Side-chain swaps in an antibody Fv against the PpiC domain of PrsA 3

The binder covers a patch of loops, with adjoining strand and helix residues, on the PpiC domain of the Bacillus cereus foldase PrsA 3. This surface mixes aromatic and aliphatic side chains with charged ones.

Target sequence: KPEMKVSHILVKDEKTAKEIKEKVNNGEDFAALANQYSEDTGSKEQGGEISGFAPGQTVKEFEEAAYKLDAGQVSDPVKTTYGYHIIKVTD

Starting Fv: VH: EVQLVESGAEVKKPGSSVKVSCKASGDNFRDYAISWVRQAPGQGLEWMGGILPLFDVINYAQKFQGRVTITADESTSTAYMELSSLRSEDTAVYYCARDRPKKSVLLLDRNALGVWGQGTTVTVSS VL: QSALTQPASVSGSLGQSVTISCTGSSSDVGRYLYVSWYQQHPGKAPNLMIYDTNRASGVSNRFSGSKSGNTASLTISGLQAEDEADYYCSSGKNPTTRVFGGGTKLTVL

The two are predicted to dock like this:
């Protein structure tokens, strides 16, 4: 599978994830939202970007959702063991 | 550098409980999973359970389900493991161990236990 | 089920190489099952040596990790007396679930 540039915003519950997705749909900047809302402190200050995203590097549910996205697409809320993610593929 | 300091040795009677603490120094406590691993005399390592303080994600080994409680207190950067209904077979050294430094909570190569406490000896005798 | 099988013991002579295997029974070691290796000397806490196929900080390049199929391997080259210890592999189905192999006692002859 190809490598991709993937960003995400991690929050605790689905309601918050849906609110963030709506903000993205309304044109708010994904990176700024990640910095503001994400609970993943390892990526939030880089606009949510996960350094080194590649097959097998993340939990399965996250990887599967990311690979369904085209460049520029933003996912609906994705549930993992960690909570809920909004995922964006940038290339 | 992150260090894990465990509470002191304990001698317990069968049927009682023990609560071992594990204080983490250093960076973001809530972003790193803490595992509890025990080792009976002459035996191998046995994972008991773990907690990721972010959102209190907790899992227990089946063998200990119902007897073990793992918690974390972010304000003191301390994880706790309490084992109840102690038996002589629970005599062991109890370690806490923490994942390697993270770039993201999602990365699976963070499953490795990079930092270990010194171990807490718990002796269960009648 | 994430059972990990290791040989109970291995031995080797000073200066030679040994390999310790760790075989998963129900998990995908290559894709979503990352194996880590720990060295434990008597009376001491375990020490991380290898995570997946990478050496932990400060670990001699005589230690290397590899994987193929459902088996991870720890290879120690140029055996030294100090390498005599117990070695454990570990992995998990997800970030908060782990299992250890039964351990391998390495004897340096």
């Amino acid at each position: 599978k190809p490598e991709m540039k993937v960003s995400h915003i991690l929050v605790k519950d689905e309601k918050t994830a849906k609110e963030i997705k709506e903000k993205v749909n309304n044109g708010e900047d994904f990176a700024a939202l990640a910095n503001q809302y994400s609970e993943d402190t390892g990526s939030k200050e880089q606009g949510g970007e996960i350094s080194g995203f590649a097959p097998g590097q993340t939990v399965k549910e996250f990887e599967e959702a990311a690979y369904k996205l085209d460049a520029g697409q933003v996912s609906d809320p994705v549930k993992t063991t960690y909570g809920y993610h909004i995922i964006k593929v940038t290339d | 550098e992150v260090q894990l300091v465990e509470s002191g040795a304990e001698v317990k009677k069968p049927g009682s409980s023990v609560k071992v603490s594990c204080k983490a120094s250093g960076d973001n406590f809530r972003d790193y999973a803490i595992s509890w691993v025990r080792q009976a005399p002459g035996q191998g390592l046995e994972w008991m359970g773990g907690i990721l303080p972010l959102f209190d994600v907790i899992n227990y080994a089946q063998k200990f389900q119902g007897r073990v409680t793992i918690t974390a207190d972010e304000s003191t950067s301390t994880a706790y493991m309490e084992l109840s209904s102690l038996r002589s077979e629970d005599t062991a050294v109890y370690y806490c161990a923490r994942d390697r430094p993270k770039k993201s909570v999602l990365l699976l190569d963070r499953n490795a236990l990079g930092v270990w406490g010194q171990g807490t000896t718990v002796t269960v005798s009648s | 089920q994430s059972a990990l099988t290791q040989p109970a013991s291995v031995s080797g002579s000073l200066g030679q190489s040994v390999t310790i295997s760790c075989t998963g029974s129900s998990s995908d070691v290559g894709r979503y099952l990352y194996v880590s290796w720990y060295q434990q000397h008597p009376g001491k806490a375990p020490n991380l040596m290898i995570y997946d196929t990478n050496r932990a900080s400060g670990v001699s390049n005589r230690f290397s990790g590899s994987k193929s199929g459902n088996t991870a391997s720890l290879t120690i080259s140029g055996l030294q007396a100090e390498d005599e210890a117990d070695y454990y592999c570990s992995s998990g189905k997800n970030p908060t679930t782990r299992v250890f192999g039964g351990g391998t006692k390495l004897t340096v002859l």

All structures and outcomes here come from computation, not from measurement. Binder residues are marked VH or VL, and unmarked residues belong to the target. Numbering is sequential along each chain and follows no antibody scheme. The starting Fv is the first running best.

1. The first variant combines VH L54I, VH I58T and VL K93Y. VH L54, in CDR-H2, grazes L10 and E39, while the other two have no lasting contact. Under this variant, predicted interaction with the target is about the same, so the starting design stays. VL Y93 rests on K60 and hydrogen-bonds to E61, but VH R30 loses its salt bridge to E39 and VH D31 leaves T41. Gains and losses may cancel.

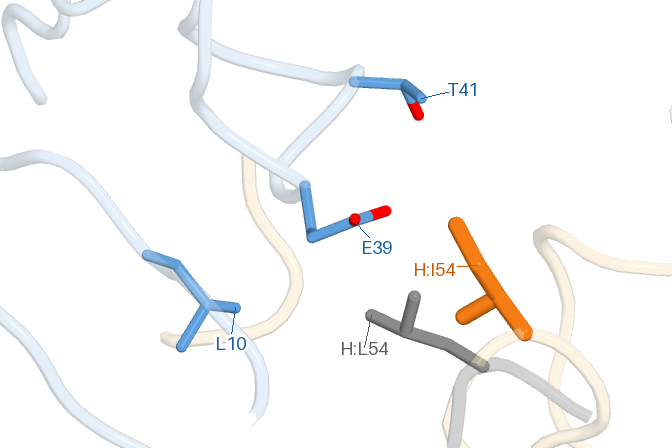
VH L54I is shown with L10, E39 and T41, with the old side chain gray, the new one orange and target residues blue. These views use one predicted model apiece and draw its polar contacts as dashes; the text counts only contacts that most of the models share.

2. VL Y32V replaces a CDR-L1 tyrosine that lies against G56, K60 and E63 and hydrogen-bonds to E63. As a result, computed affinity roughly holds, and the swap is not kept. Valine only skims P55 and G56, but VL R31 gains contacts with T58 and K60, which may compensate for the missing ring.

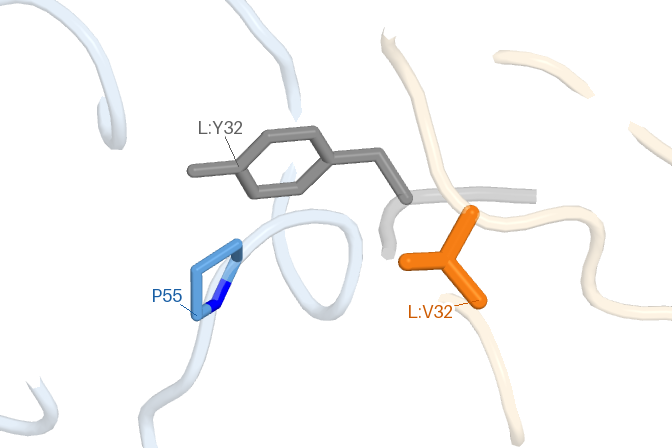
VL Y32V is shown near P55, with the old binder overlaid on the new pose.

3. VH K102G removes a CDR-H3 side chain that has no stable contact with the target. Given this swap, the model expects improved binding, and the variant becomes the running best. Glycine makes no contact either, while VH L106 leaves T58 and VL Y34 leaves G56. The contacts do not explain the gain, though a freer backbone might.

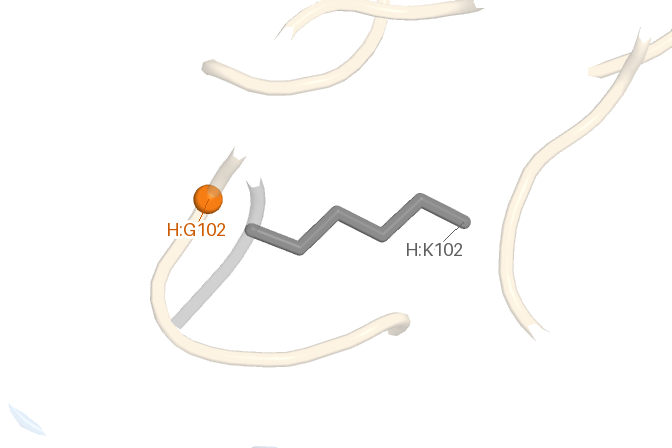
VH K102G is shown with no target residue close enough to draw.

4. VH V105R alters a CDR-H3 valine that sits against D40 and Y82 and hydrogen-bonds to both through its backbone. The swap yields a binder predicted to grip less firmly than the running best, and it is dropped. The pose shifts, arginine lies against G42, VH S104 loses D40, and VH L106 leaves F62 and Y82. The long, charged side chain probably cannot fit where valine does.

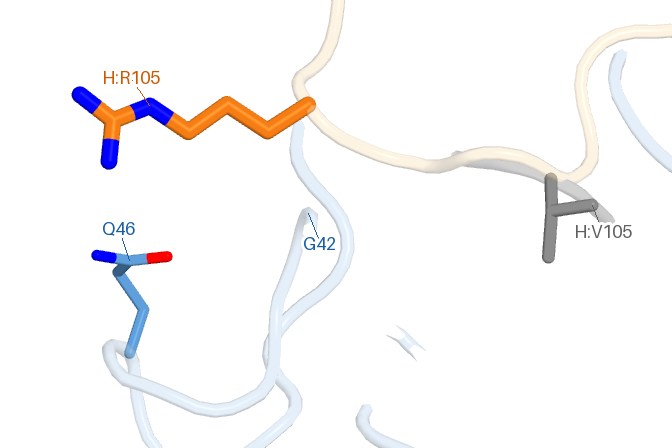
VH V105R is shown with G42 and Q46, the old binder overlaid on the new pose.

5. VH N28T and VH D31N, in CDR-H1, come with VH K103P. VH N28 has no regular partner, VH D31 hydrogen-bonds to T41, and VH K103 brushes G42 and S51. Per the model, binding moves neither clearly up nor down, and the running best stands. VH N31 adds a hydrogen bond to the E39 backbone, and VH P103 gains S43 and S51. Lost backbone bonds from VH V105 to Y82 and VH L108 to Q57 may offset these.

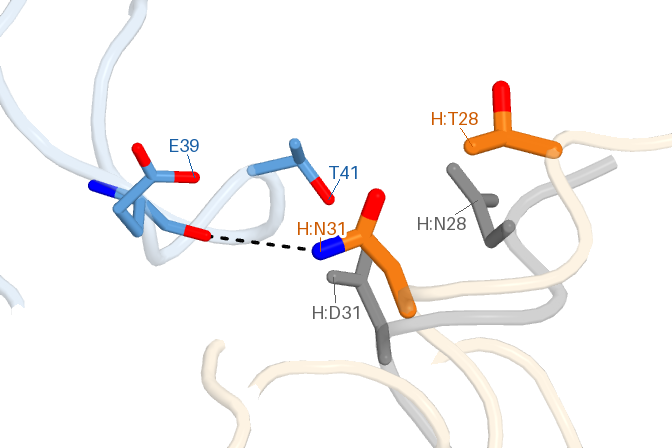
VH D31N and VH N28T are shown with E39 and T41.

6. VL Y32W enlarges the ring that contacts G56, K60 and E63. Were the binder to take on this swap, the expected result would be little change in binding, so tyrosine stays. Tryptophan still covers K60 and E63 without the hydrogen bond, suggesting that this bond is dispensable.

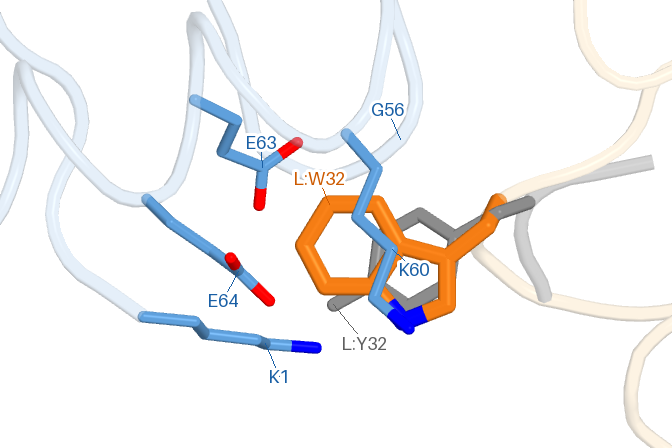
VL Y32W is shown with target residues including G56, K60 and E63.

7. VL Y32K puts a positive charge in place of that same ring beside G56, K60 and E63. Under this variant, modelled interaction is probably disfavoured, and the swap is set aside. Lysine finds no steady partner, although VL D28 forms a salt bridge with K60. Since valine is tolerated here, like charge near K60 is a likelier cause than loss of the ring.

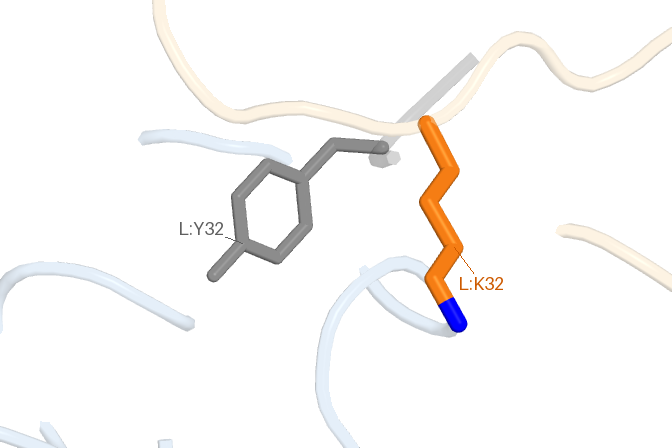
VL Y32K is shown with the old binder overlaid on the new pose and no target residue in drawing range.

8. VH V105Y places a large aromatic ring where valine meets D40 and Y82. As a result, predicted affinity decreases, and valine stays. The model cannot place this variant reliably, so its contacts are uncertain. Together with the arginine result, this suggests that room here is limited.

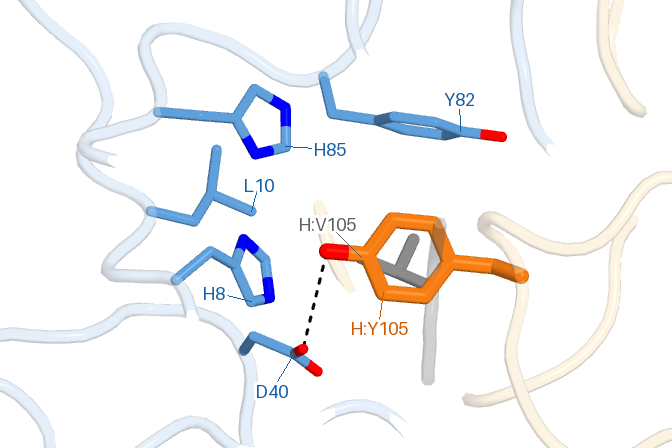
VH V105Y is shown with H8, L10, D40, Y82 and H85.

9. VH S104R and VH V105N replace a serine hydrogen-bonded to D40 and the valine against D40 and Y82. Given both swaps, the model expects diminished binding, and neither is kept. In a shifted pose, VH R104 grazes G42, VH N105 meets I50, and VH L106 leaves H8, F62 and H85. The original pair may position that leucine, but the two effects cannot be separated.

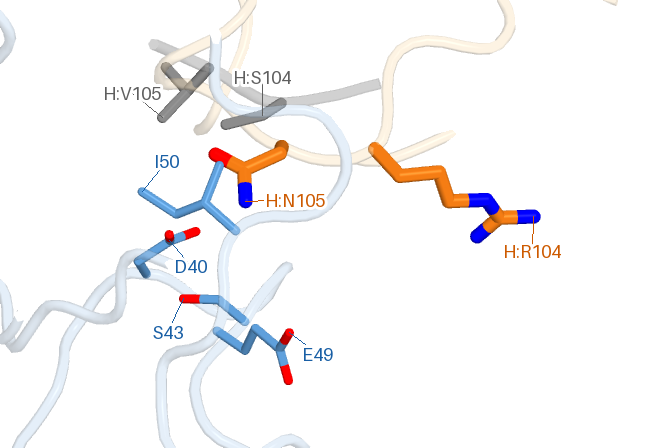
VH S104R and VH V105N are shown with D40, S43, E49 and I50, the old binder overlaid on the new pose.

10. VH L54K, VH K103E and VL Y32I come together. The leucine brushes L10 and E39, the lysine brushes G42 and S51, and the tyrosine contacts G56, K60 and E63. The swaps yield a binder predicted to grip more firmly, which becomes the running best. VH K54 forms a salt bridge with E39 and bonds to its backbone, while VH R30 gives up its own bridge there. VH E103 and VL I32 touch the target only lightly. The new charge pair is a plausible cause, though no variant isolates it.

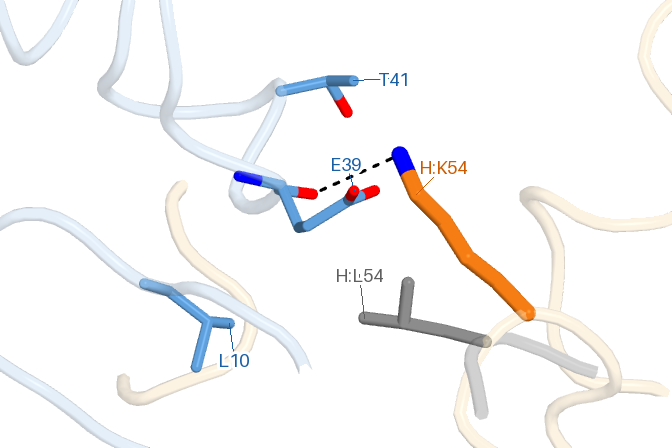
VH L54K is shown with L10, E39 and T41.

11. VH E103K restores lysine where glutamate skims G42 and S51, and VL P95A replaces a CDR-L3 proline that now only grazes Y82. Per the model, binding moves upward, and both swaps enter the running best. VL A95 hydrogen-bonds to Y82 through its backbone as VH V105 loses that bond, and VH L52 returns to the ring. VH K103 merely brushes G42. Alanine has a backbone NH that proline lacks, which may help, but the charge reversal could also contribute.

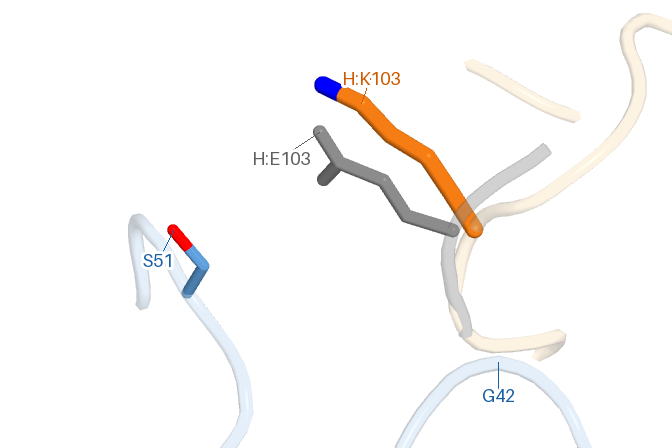
VH E103K is shown with G42 and S51.

12. VH D99E and VH K103S, in CDR-H3, accompany VL A95P. VH D99 has no lasting contact, VH K103 brushes G42, and VL A95 bonds to Y82. Were the binder to take on these swaps, the predicted result would be a loss of binding, so none is kept. Proline rests on Y82 without the bond, which returns to VH V105, and VH K54 loses its packing against E39. This fits a preference for VL A95 without proving it.

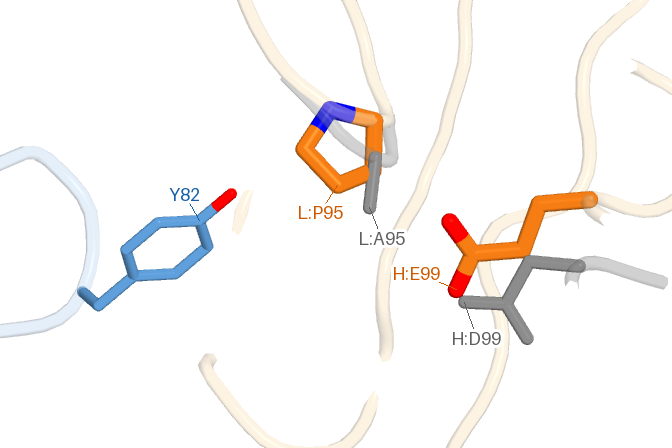
VL A95P and VH D99E are shown with Y82.

13. VH K54I, VH I58T and VL I32V are combined. VH K54 pairs with E39 and makes a backbone hydrogen bond to K12, VH I58 has no steady partner, and VL I32 now lies against P55 and G56. Under this variant, computed interaction is probably disfavoured, and the running best stands. VH I54 and VL V32 make only glancing contacts, and VH T58 makes none. The lost salt bridge may matter, as may the reduced packing.

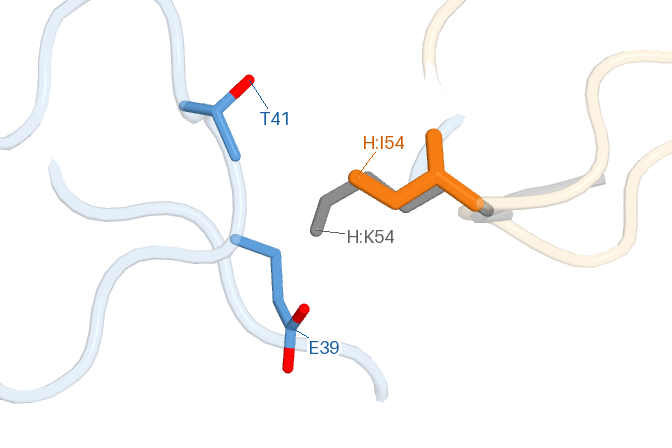
VH K54I is shown with E39 and T41.

14. VL Y34W enlarges a CDR-L1 tyrosine that now rests on Q57. As a result, modelled affinity decreases, and tyrosine is retained. Tryptophan finds no stable contact and the pose shifts, with VH L106 losing H85 and its backbone bond to V59. The larger ring may disturb the seating of CDR-H3.

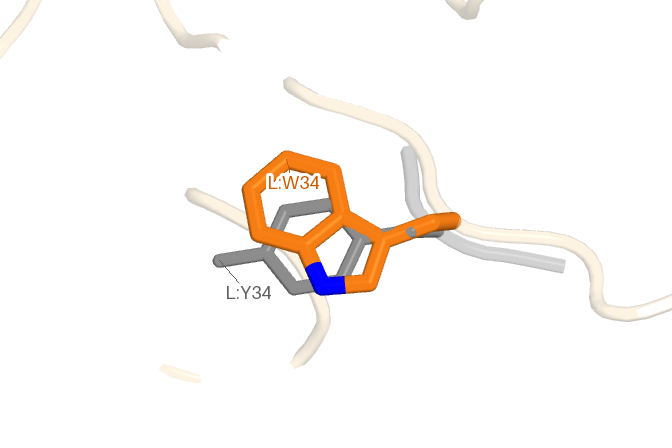
VL Y34W is shown with the old binder overlaid on the new pose and no target residue near enough to draw.

15. VH L107H replaces a CDR-H3 leucine that leans on I50. Given this swap, the model expects diminished binding, and leucine stays. Histidine hydrogen-bonds to the S51 backbone but leaves I50. The polar bond apparently does not repay the lost hydrophobic contact.

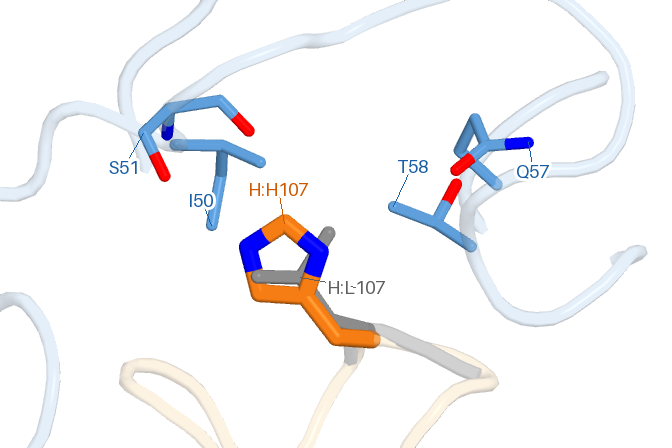
VH L107H is shown with I50, S51, Q57 and T58.

The overall best is variant 11, which carries VH L54K, VH K102G, VL Y32I and VL P95A. It is predicted to bind far better than the start, and its interface is modelled with confidence.

Final Fv: VH: EVQLVESGAEVKKPGSSVKVSCKASGDNFRDYAISWVRQAPGQGLEWMGGILPKFDVINYAQKFQGRVTITADESTSTAYMELSSLRSEDTAVYYCARDRPGKSVLLLDRNALGVWGQGTTVTVSS VL: QSALTQPASVSGSLGQSVTISCTGSSSDVGRILYVSWYQQHPGKAPNLMIYDTNRASGVSNRFSGSKSGNTASLTISGLQAEDEADYYCSSGKNATTRVFGGGTKLTVL

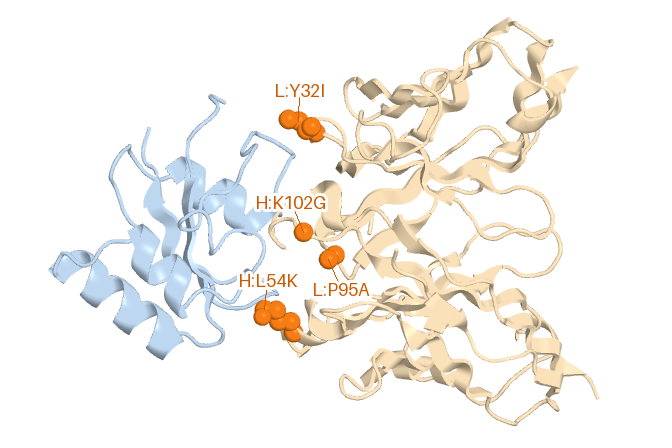
The final complex shows the target in pale blue, the binder in pale orange and side chains that differ from the start as orange spheres.

The predictions favour an interface built on CDR-H3, with compact VH S104 and VH V105 at D40 and Y82, hydrophobic VH L107 on I50, and glycine at VH 102. VH L106 lies against H8, T58, F62 and H85, and VH L108 against Q57 to V59, both adding backbone hydrogen bonds. VH L52 and VH F55 cover Y82. These last four positions are never varied, so the case for their hydrophobic side chains rests on contacts alone.

Around this core, the predictions favour tyrosine at VL 34 and, on the evidence of combined swaps, lysine at VH 54 facing E39 and alanine at VL 95 beside Y82. VL 32 accepts aliphatic or aromatic residues, but probably not lysine. The changes to avoid, according to the model, are bulky residues at VH 105, the arginine and asparagine pair at VH 104 and VH 105, histidine at VH 107 and tryptophan at VL 34.